Researcher: The target is a polyketide synthase dehydratase domain-containing protein from Xanthomonadales: MDFVVDPSHPSLSGHFPGNPIVPGVVLLERVVAAIEQAHGPLSRMRLPQVKFLQPLLPGEAARIEIDGAAPRWRFRVLRGDALLASGDVVAGDAP

The starting design is a 90-residue minibinder: SSLNTYKRVAKIAINVFKEKLKKKGLASEEEIKLLERMIEKVDKAPSNKATTNVLKFVGNKFGDLVERVKKEDEEGILFVLADPIGAENQ

Co-folded model of the target and the binder:
């Protein structure tokens, strides 16, 4: 799933002048949205093993790759060949 | 909606931080109650901007503890509290 964060996005109002970077919470929101679009709503969601490896700038094209199925998915956020973020999304009553 | 999901992610980050502080004995009862109120504030937030402001407040108020727990437990979700502008090399 491809996406771009518009430089004028309201959630970027807290970015530093002269160094706008997409917040990690925005990346994770897009990951969760992609999973829910493909697999339906998640209940009792947890986000273990999250890693943020490189920044994403507003206006840069990013891609979300998701593997797995309920109750556990693995995600990667990529810019071209670069891995920007990875982790797991876990749902339901798993211990 | 994207607002609902944004808030869910923010609440997870604050809650993970709160539970880590409780387990490690690094926060007072008053600090734990403050974090619980911040989770409620996210739940009632009307926008991504309002949610982001709560995340920033927590990160500023607890900055040294966020960095410590993030490093000790390698808990990447806490970057949401320590880096409101995105991922960093640390």
């Amino acid at each position: 799933m491809d996406f771009v964060v518009d430089p004028s996005h309201p959630s970027l109002s807290g970015h530093f002048p002269g160094n706008p970077i997409v917040p990690g919470v925005v990346l994770l929101e897009r990951v969760v949205a992609a999973i829910e679009q493909a697999h339906g709503p998640l209940s009792r969601m947890r986000l273990p093993q999250v890693k943020f490896l490189q920044p994403l700038l507003p206006g840069e094209a990013a891609r979300i790759e998701i593997d797995g199925a309920a109750p556990r998915w693995r995600f990667r956020v990529l810019r071209g060949d670069a891995l920007l973020a990875s982790g797991d999304v876990v749902a339901g009553d798993a211990p | 909606s994207s607002l609902n999901t944004y808030k869910r992610v923010a609440k997870i980050a604050i809650n993970v931080f709160k539970e880590k502080l409780k387990k490690k004995g690094l926060a007072s009862e008053e600090e734990i109650k403050l974090l619980e109120r911040m989770i409620e504030k996210v739940d009632k937030a009307p926008s991504n901007k309002a949610t982001t402001n709560v995340l920033k407040f927590v990160g500023n108020k607890f900055g040294d503890l966020v960095e410590r727990v993030k490093k000790e437990d390698e808990e990447g979700i806490l970057f949401v509290l320590a880096d409101p502008i995105g991922a960093e090399n640390q």

Where do they meet?

Modeller: Binder helix 1 lies across target Val25 to Glu36 and reaches Met45 and Leu47. Helix 3 touches target Val25, while helix 4 meets target Val25, Leu47, Val50 and Phe52. All structures and binding changes here are computed, with nothing measured in a lab.

Researcher: With the start as the current lead, what about V9I in helix 1 plus G76N in helix 4?

Modeller: The pair is computed to be strongly unfavorable. Ile9 keeps valine's contacts with target Val25, Leu28 and Leu47, adding Glu29. Asn76 rests against target Val50 and Lys51 but loses glycine's backbone hydrogen bond to Val50. Either mutation could be responsible.

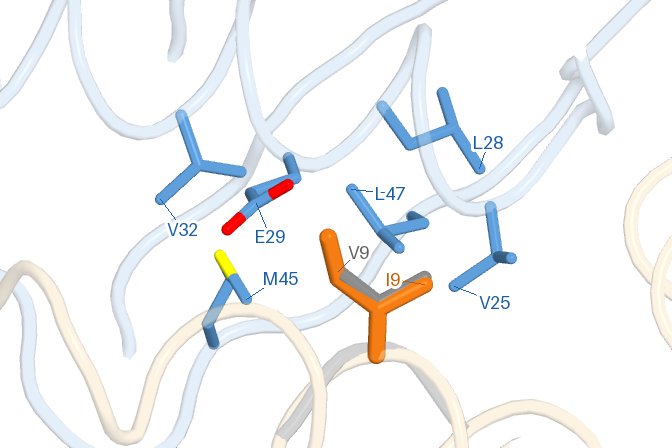
V9I near target Val25, Leu28 and Leu47, with the old side chain gray, the new one orange and target residues blue. Throughout, dashed lines are the polar contacts of just the one model drawn; the discussion ignores those that don't recur across predictions.

Researcher: And S2F, early in helix 1?

Modeller: It is computed to be strongly unfavorable too. Ser2 grazes target Glu29, whereas Phe2 leans on target Ala33. A large nonpolar ring may be poorly suited to a spot beside a carboxylate.

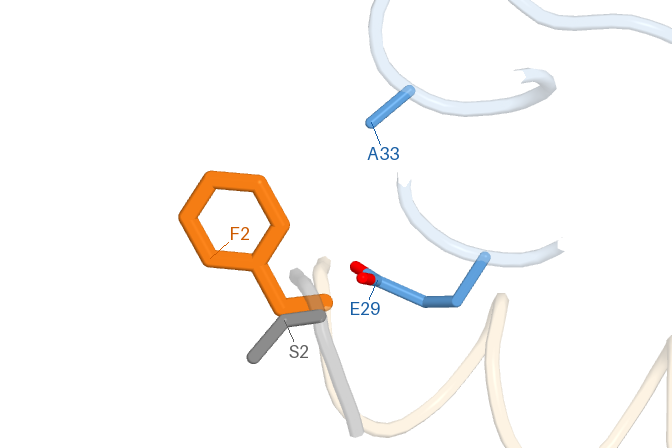
S2F beside target Glu29 and Ala33.

Researcher: What does T5I do, one turn along?

Modeller: Its computed effect is neutral, so the current lead stays. Thr5 touches target Glu29 and Val32; isoleucine also reaches Ala33 and Glu36, without evident benefit.

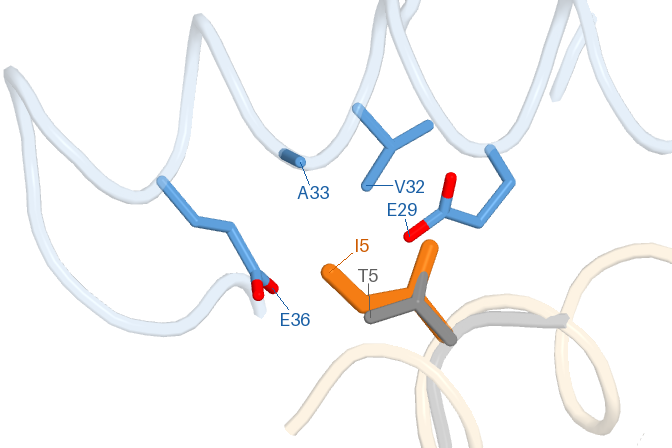
T5I with target Glu29, Val32, Ala33 and Glu36.

Researcher: How about I77K with V80M in helix 4?

Modeller: This candidate is computed to be strongly unfavorable. Lys77 gives up isoleucine's packing against target Leu47. Met80 only brushes target Val25, where valine met both Val25 and Phe52. The binder shifts, plausibly because it has lost hydrophobic support.

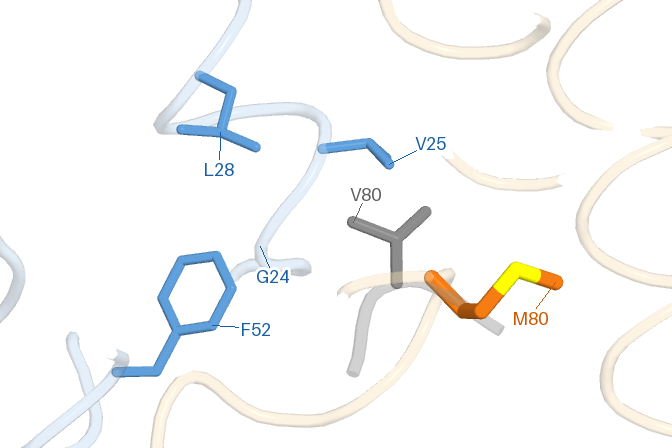
V80M near target Val25 and Phe52.

Researcher: And R8K in helix 1, with E88D in the tail?

Modeller: Together they are computed to be unfavorable. Lys8 retains arginine's salt bridge to target Glu36 and its contacts with Leu42 and Met45. Neither acid at binder position 88 has a steady partner. Binder Ile85 leaves target His15, but the contacts offer no clear explanation.

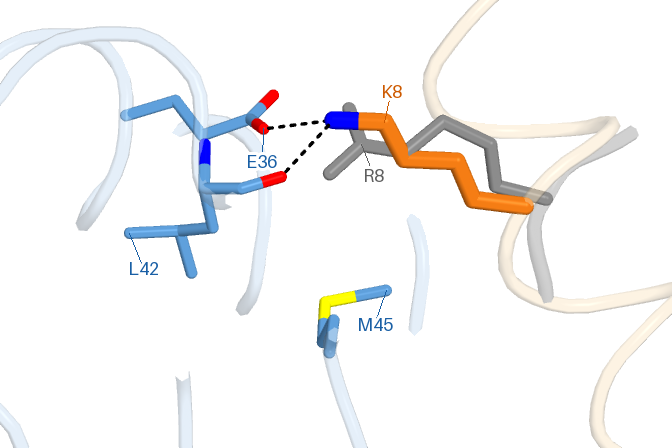
R8K with target Glu36, Leu42 and Met45.

Researcher: What about V80I alone?

Modeller: That mutation is computed to be unfavorable. Ile80 keeps target Val25 and Phe52 and adds Gly24, while binder Ile85 loses target His15. The site may have little room for an extra carbon.

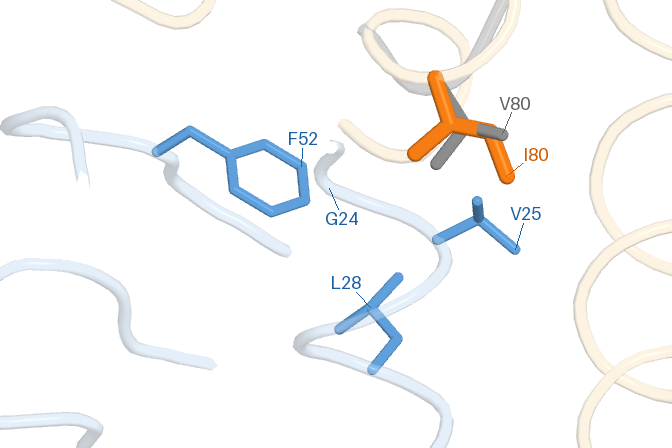
V80I against target Gly24, Val25 and Phe52.

Researcher: And next door, F79Q?

Modeller: It is computed to be favorable and becomes the current lead. Glutamine lies against target Phe52, as phenylalanine did. Binder Ile77 gains target Val50, although contacts from binder Val9 to target Leu47 and binder Ile85 to target His15 disappear. Replacing the rigid ring may let helix 4 settle differently.

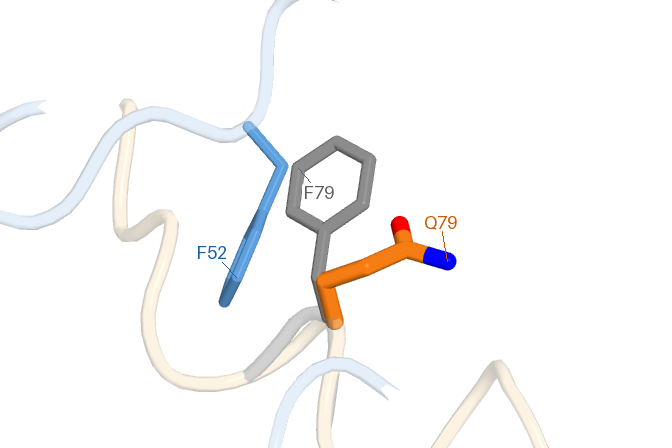
F79Q beside target Phe52.

Researcher: With Gln79 in place, what do the loop mutations E75K and I85V do?

Modeller: They are computed to be neutral and are not kept. Glu75 skimmed target Leu47 and Pro48; in a shifted pose, Lys75 makes a backbone hydrogen bond with target Phe52. The shorter Val85 loosens contact with target Phe16. Gains and losses may cancel.

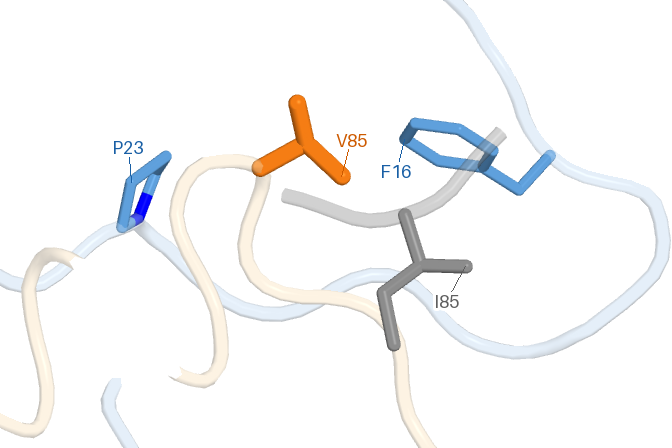
I85V near target Phe16 and Pro23, with the old binder laid onto the new pose.

Researcher: How about N48I in helix 3 and P84F in helix 4?

Modeller: This candidate is computed to be favorable, and both mutations join the current lead. Neither old residue had a steady target contact. Now Ile48 meets target Pro10, and Phe84 covers target His15, Pro23 and Val25. Hydrogen bonds also form from binder Ser2's side chain to target Glu29 and from binder Lys56 to target Ser13's backbone. Burying more nonpolar surface probably helps, though the credit cannot be divided.

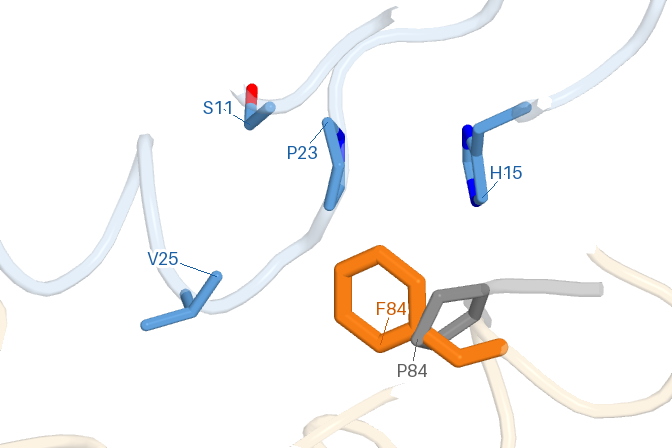
P84F among target His15, Pro23 and Val25.

Researcher: From there, what about Y6V in helix 1 with D83F in helix 4?

Modeller: The combination is computed to be unfavorable. Val6 keeps target Glu29 but loses tyrosine's reach to Val25 and Val26. Phe83 trades aspartate's hydrogen bonds with target His15 and Gly24 for packing along the target loop from His15 to Pro23, which apparently fails to offset the losses.

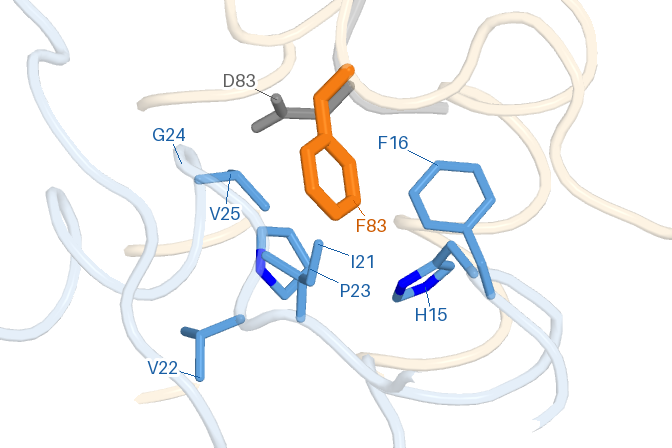
D83F near target His15, Phe16, Pro23 and Gly24.

Researcher: And I12Y in helix 1 with D83S?

Modeller: The computed result is neutral, so neither stays. Ile12 touched target Met45 and Leu47; Tyr12 meets target Arg46 and Leu47, hydrogen bonding to the latter's backbone. Ser83 keeps the bond to target His15 but drops the one to Gly24. One change may offset the other.

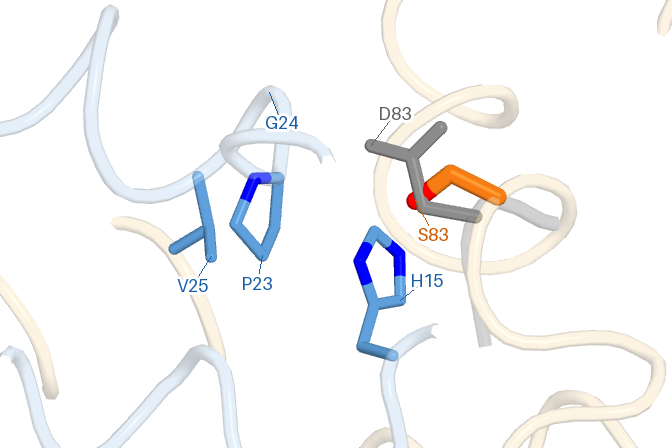
D83S beside target His15 and Gly24.

Researcher: What does I48V do?

Modeller: It is computed to make little difference, and Ile48 remains. Both side chains touch target Pro10, so a smaller branched hydrophobe seems sufficient.

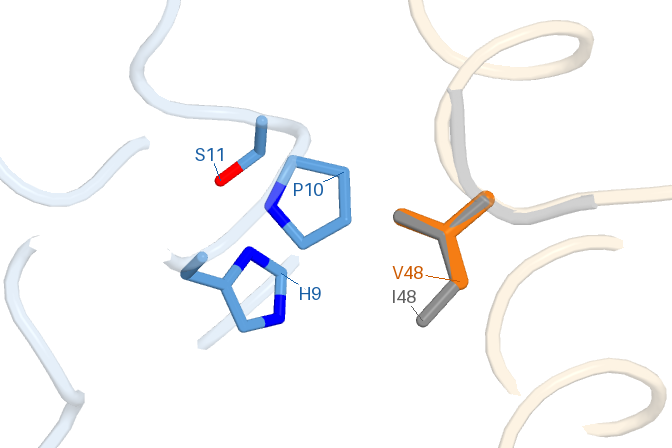
I48V beside target Pro10.

Researcher: And T5H?

Modeller: Also computed to be neutral, it is not kept. Histidine retains threonine's contacts with target Glu29 and Val32, reaches Ala33 and hydrogen bonds to Glu36. Such a bond may merely replace one with water.

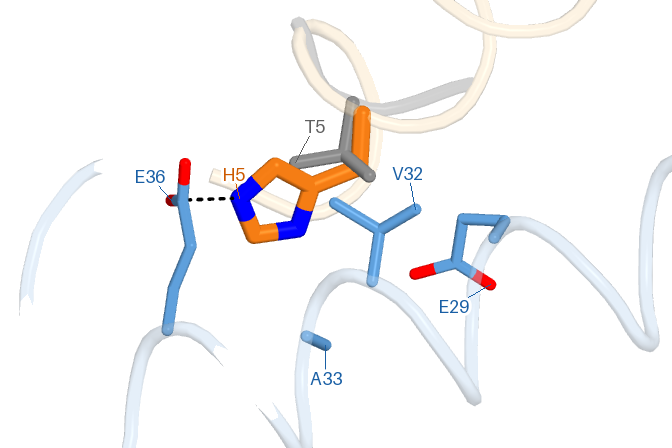
T5H with target Glu29, Val32, Ala33 and Glu36.

Researcher: How about V9Y with E88Y?

Modeller: They are computed to be strongly unfavorable. The binder adopts a different pose, with Tyr9 leaving target Leu28 and Leu47 and hydrogen bonding to His9. Tyr88 loses the backbone hydrogen bond that Glu88 makes with target Gly14 in the current lead. Tyrosine may be too big for valine's hydrophobic niche, but its effect is not isolated.

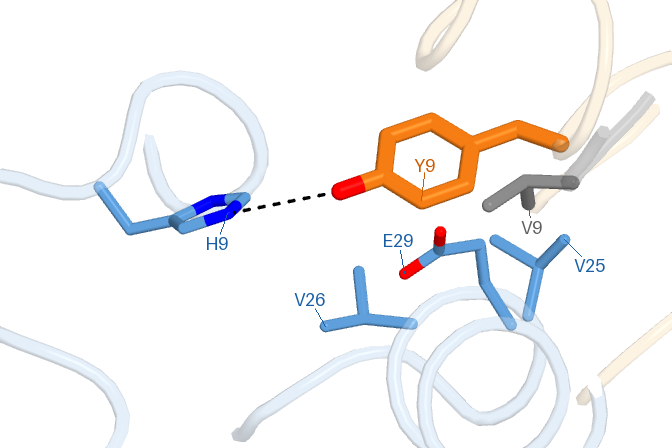
V9Y near target His9, Val25 and Glu29, with the old binder laid onto the new pose.

Researcher: What if R8K is paired with D83L?

Modeller: That pairing is computed to be unfavorable. Lys8 holds target Glu36 and Leu42 but loses Met45. Leu83 leaves target His15, makes backbone hydrogen bonds with Gly24 and Val25, and rests against Val25 and Phe52. The pose shifts and binder Tyr6 loses target Val25 and Val26, which may outweigh the gains.

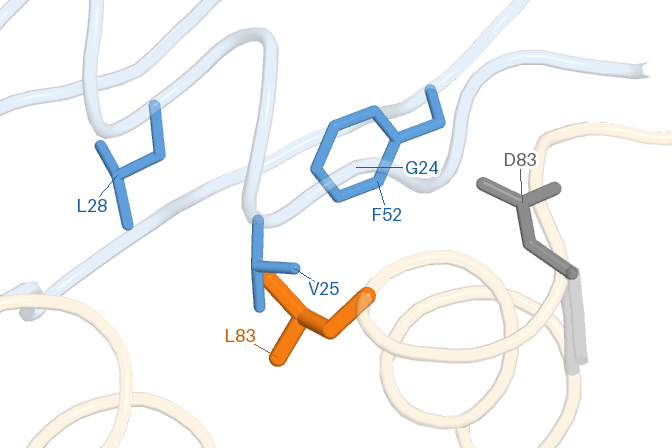
D83L near target Gly24, Val25 and Phe52, with the old binder laid onto the new pose.

Researcher: And L55F in helix 3, with A87L in the tail?

Modeller: The computed outcome is unfavorable. Phe55 touches target Val25, as leucine did. Leu87 presses against target Gly14 and His15, where alanine only grazed the loop. Binder Phe84 loses target His15 and binder Glu88 loses its bond to target Gly14, suggesting that added bulk displaces useful contacts.

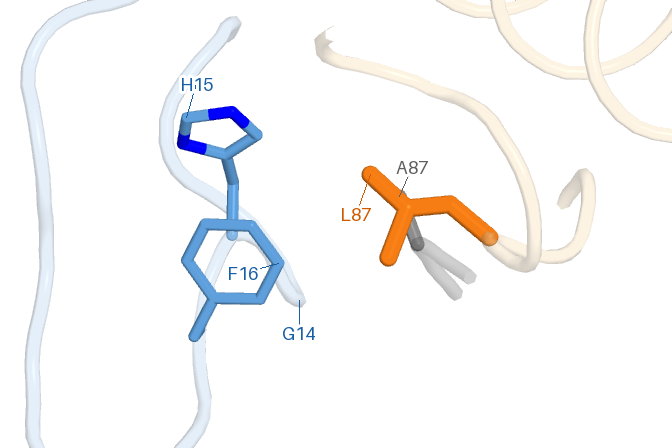
A87L beside target Gly14, His15 and Phe16.

Researcher: How does T5I fare on the current lead?

Modeller: Again it is computed to be neutral, and Thr5 stays. Isoleucine extends the contact from target Glu29 and Val32 to Ala33 and Glu36, but covering that partly charged surface seems to add little.

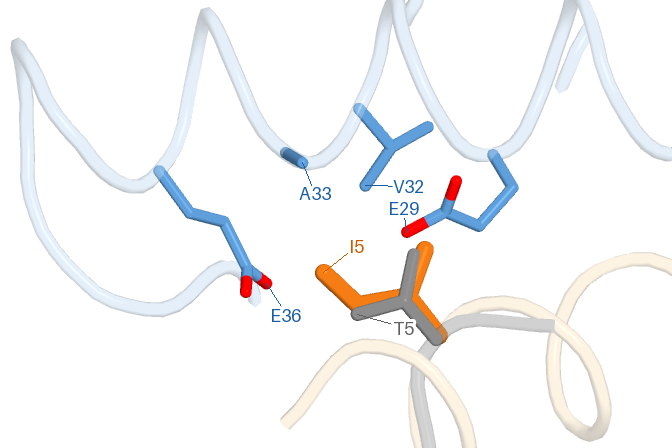
T5I against target Glu29, Val32, Ala33 and Glu36.

Researcher: What about Q79L?

Modeller: This swap is computed to be neutral, leaving Gln79 in place. Both residues touch target Phe52. Since leucine serves about as well, the earlier gain probably owes more to removing the ring than to adding polarity.

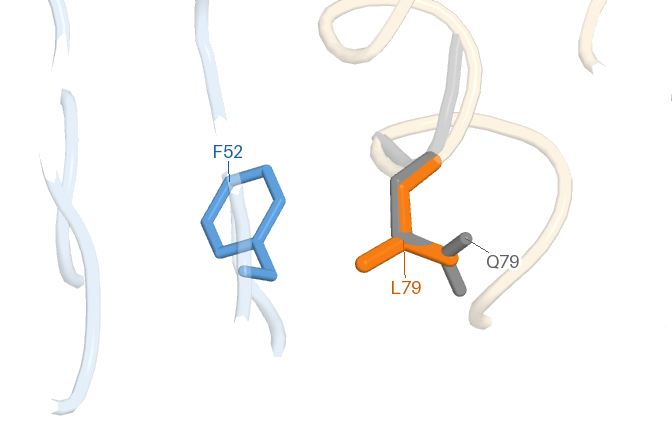
Q79L beside target Phe52.

Researcher: And Y6D with R8E?

Modeller: The candidate is computed to be unfavorable. Asp6 only brushes target Val25 and Glu29, losing tyrosine's packing. Glu8 loses the salt bridge to target Glu36 and the hydrogen bond to Leu42. Both new acids may be repelled by the target's nearby glutamates.

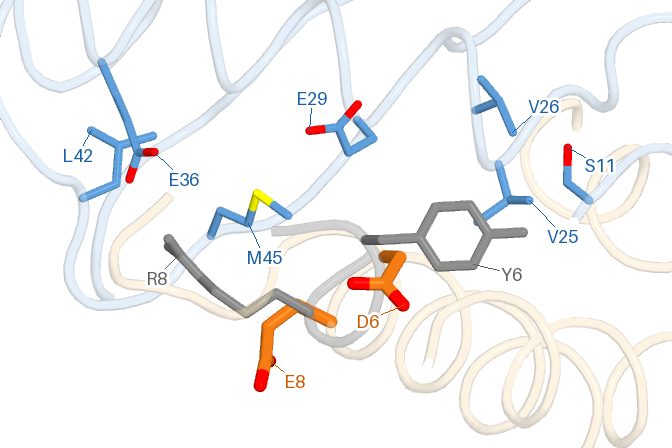
Y6D and R8E near target Val25, Glu29, Glu36 and Met45.

Researcher: Which candidate ranks highest overall?

Modeller: The one carrying F79Q, N48I and P84F, computed to be strongly favorable relative to the start, with a confidently predicted interface: SSLNTYKRVAKIAINVFKEKLKKKGLASEEEIKLLERMIEKVDKAPSIKATTNVLKFVGNKFGDLVERVKKEDEEGILQVLADFIGAENQ

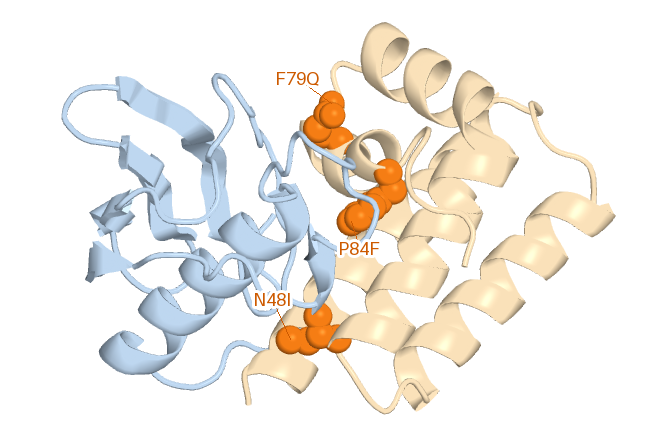
The whole complex, with the target pale blue, the binder pale orange, and the N48I, F79Q and P84F side chains as orange spheres.

Researcher: What does this target want from a binder?

Modeller: The predictions favor hydrophobic cover around target Val25, supplied by binder Tyr6, Val9, Leu55, Val80 and Phe84, and on target Leu47, supplied by binder Val9, Ile12 and Ile77. Polar contacts surround this core: binder Arg8 pairs with target Glu36 and binder Ser2 with target Glu29, while binder Lys56, Asp83 and Glu88 hydrogen bond to the target's Ser13 to His15 loop.

On the binder, they favor valine at 80, glutamine or leucine at 79, and an aromatic ring at 84 together with a branched hydrophobe at 48. Position 5 accepts threonine, isoleucine or histidine. They disfavor phenylalanine at 2 and extra bulk at 80. Judging only from paired mutations, they also argue against enlarging Val9, shrinking Tyr6, replacing Arg8 or Gly76, putting a charge at 77, or adding bulk at 55 and 87.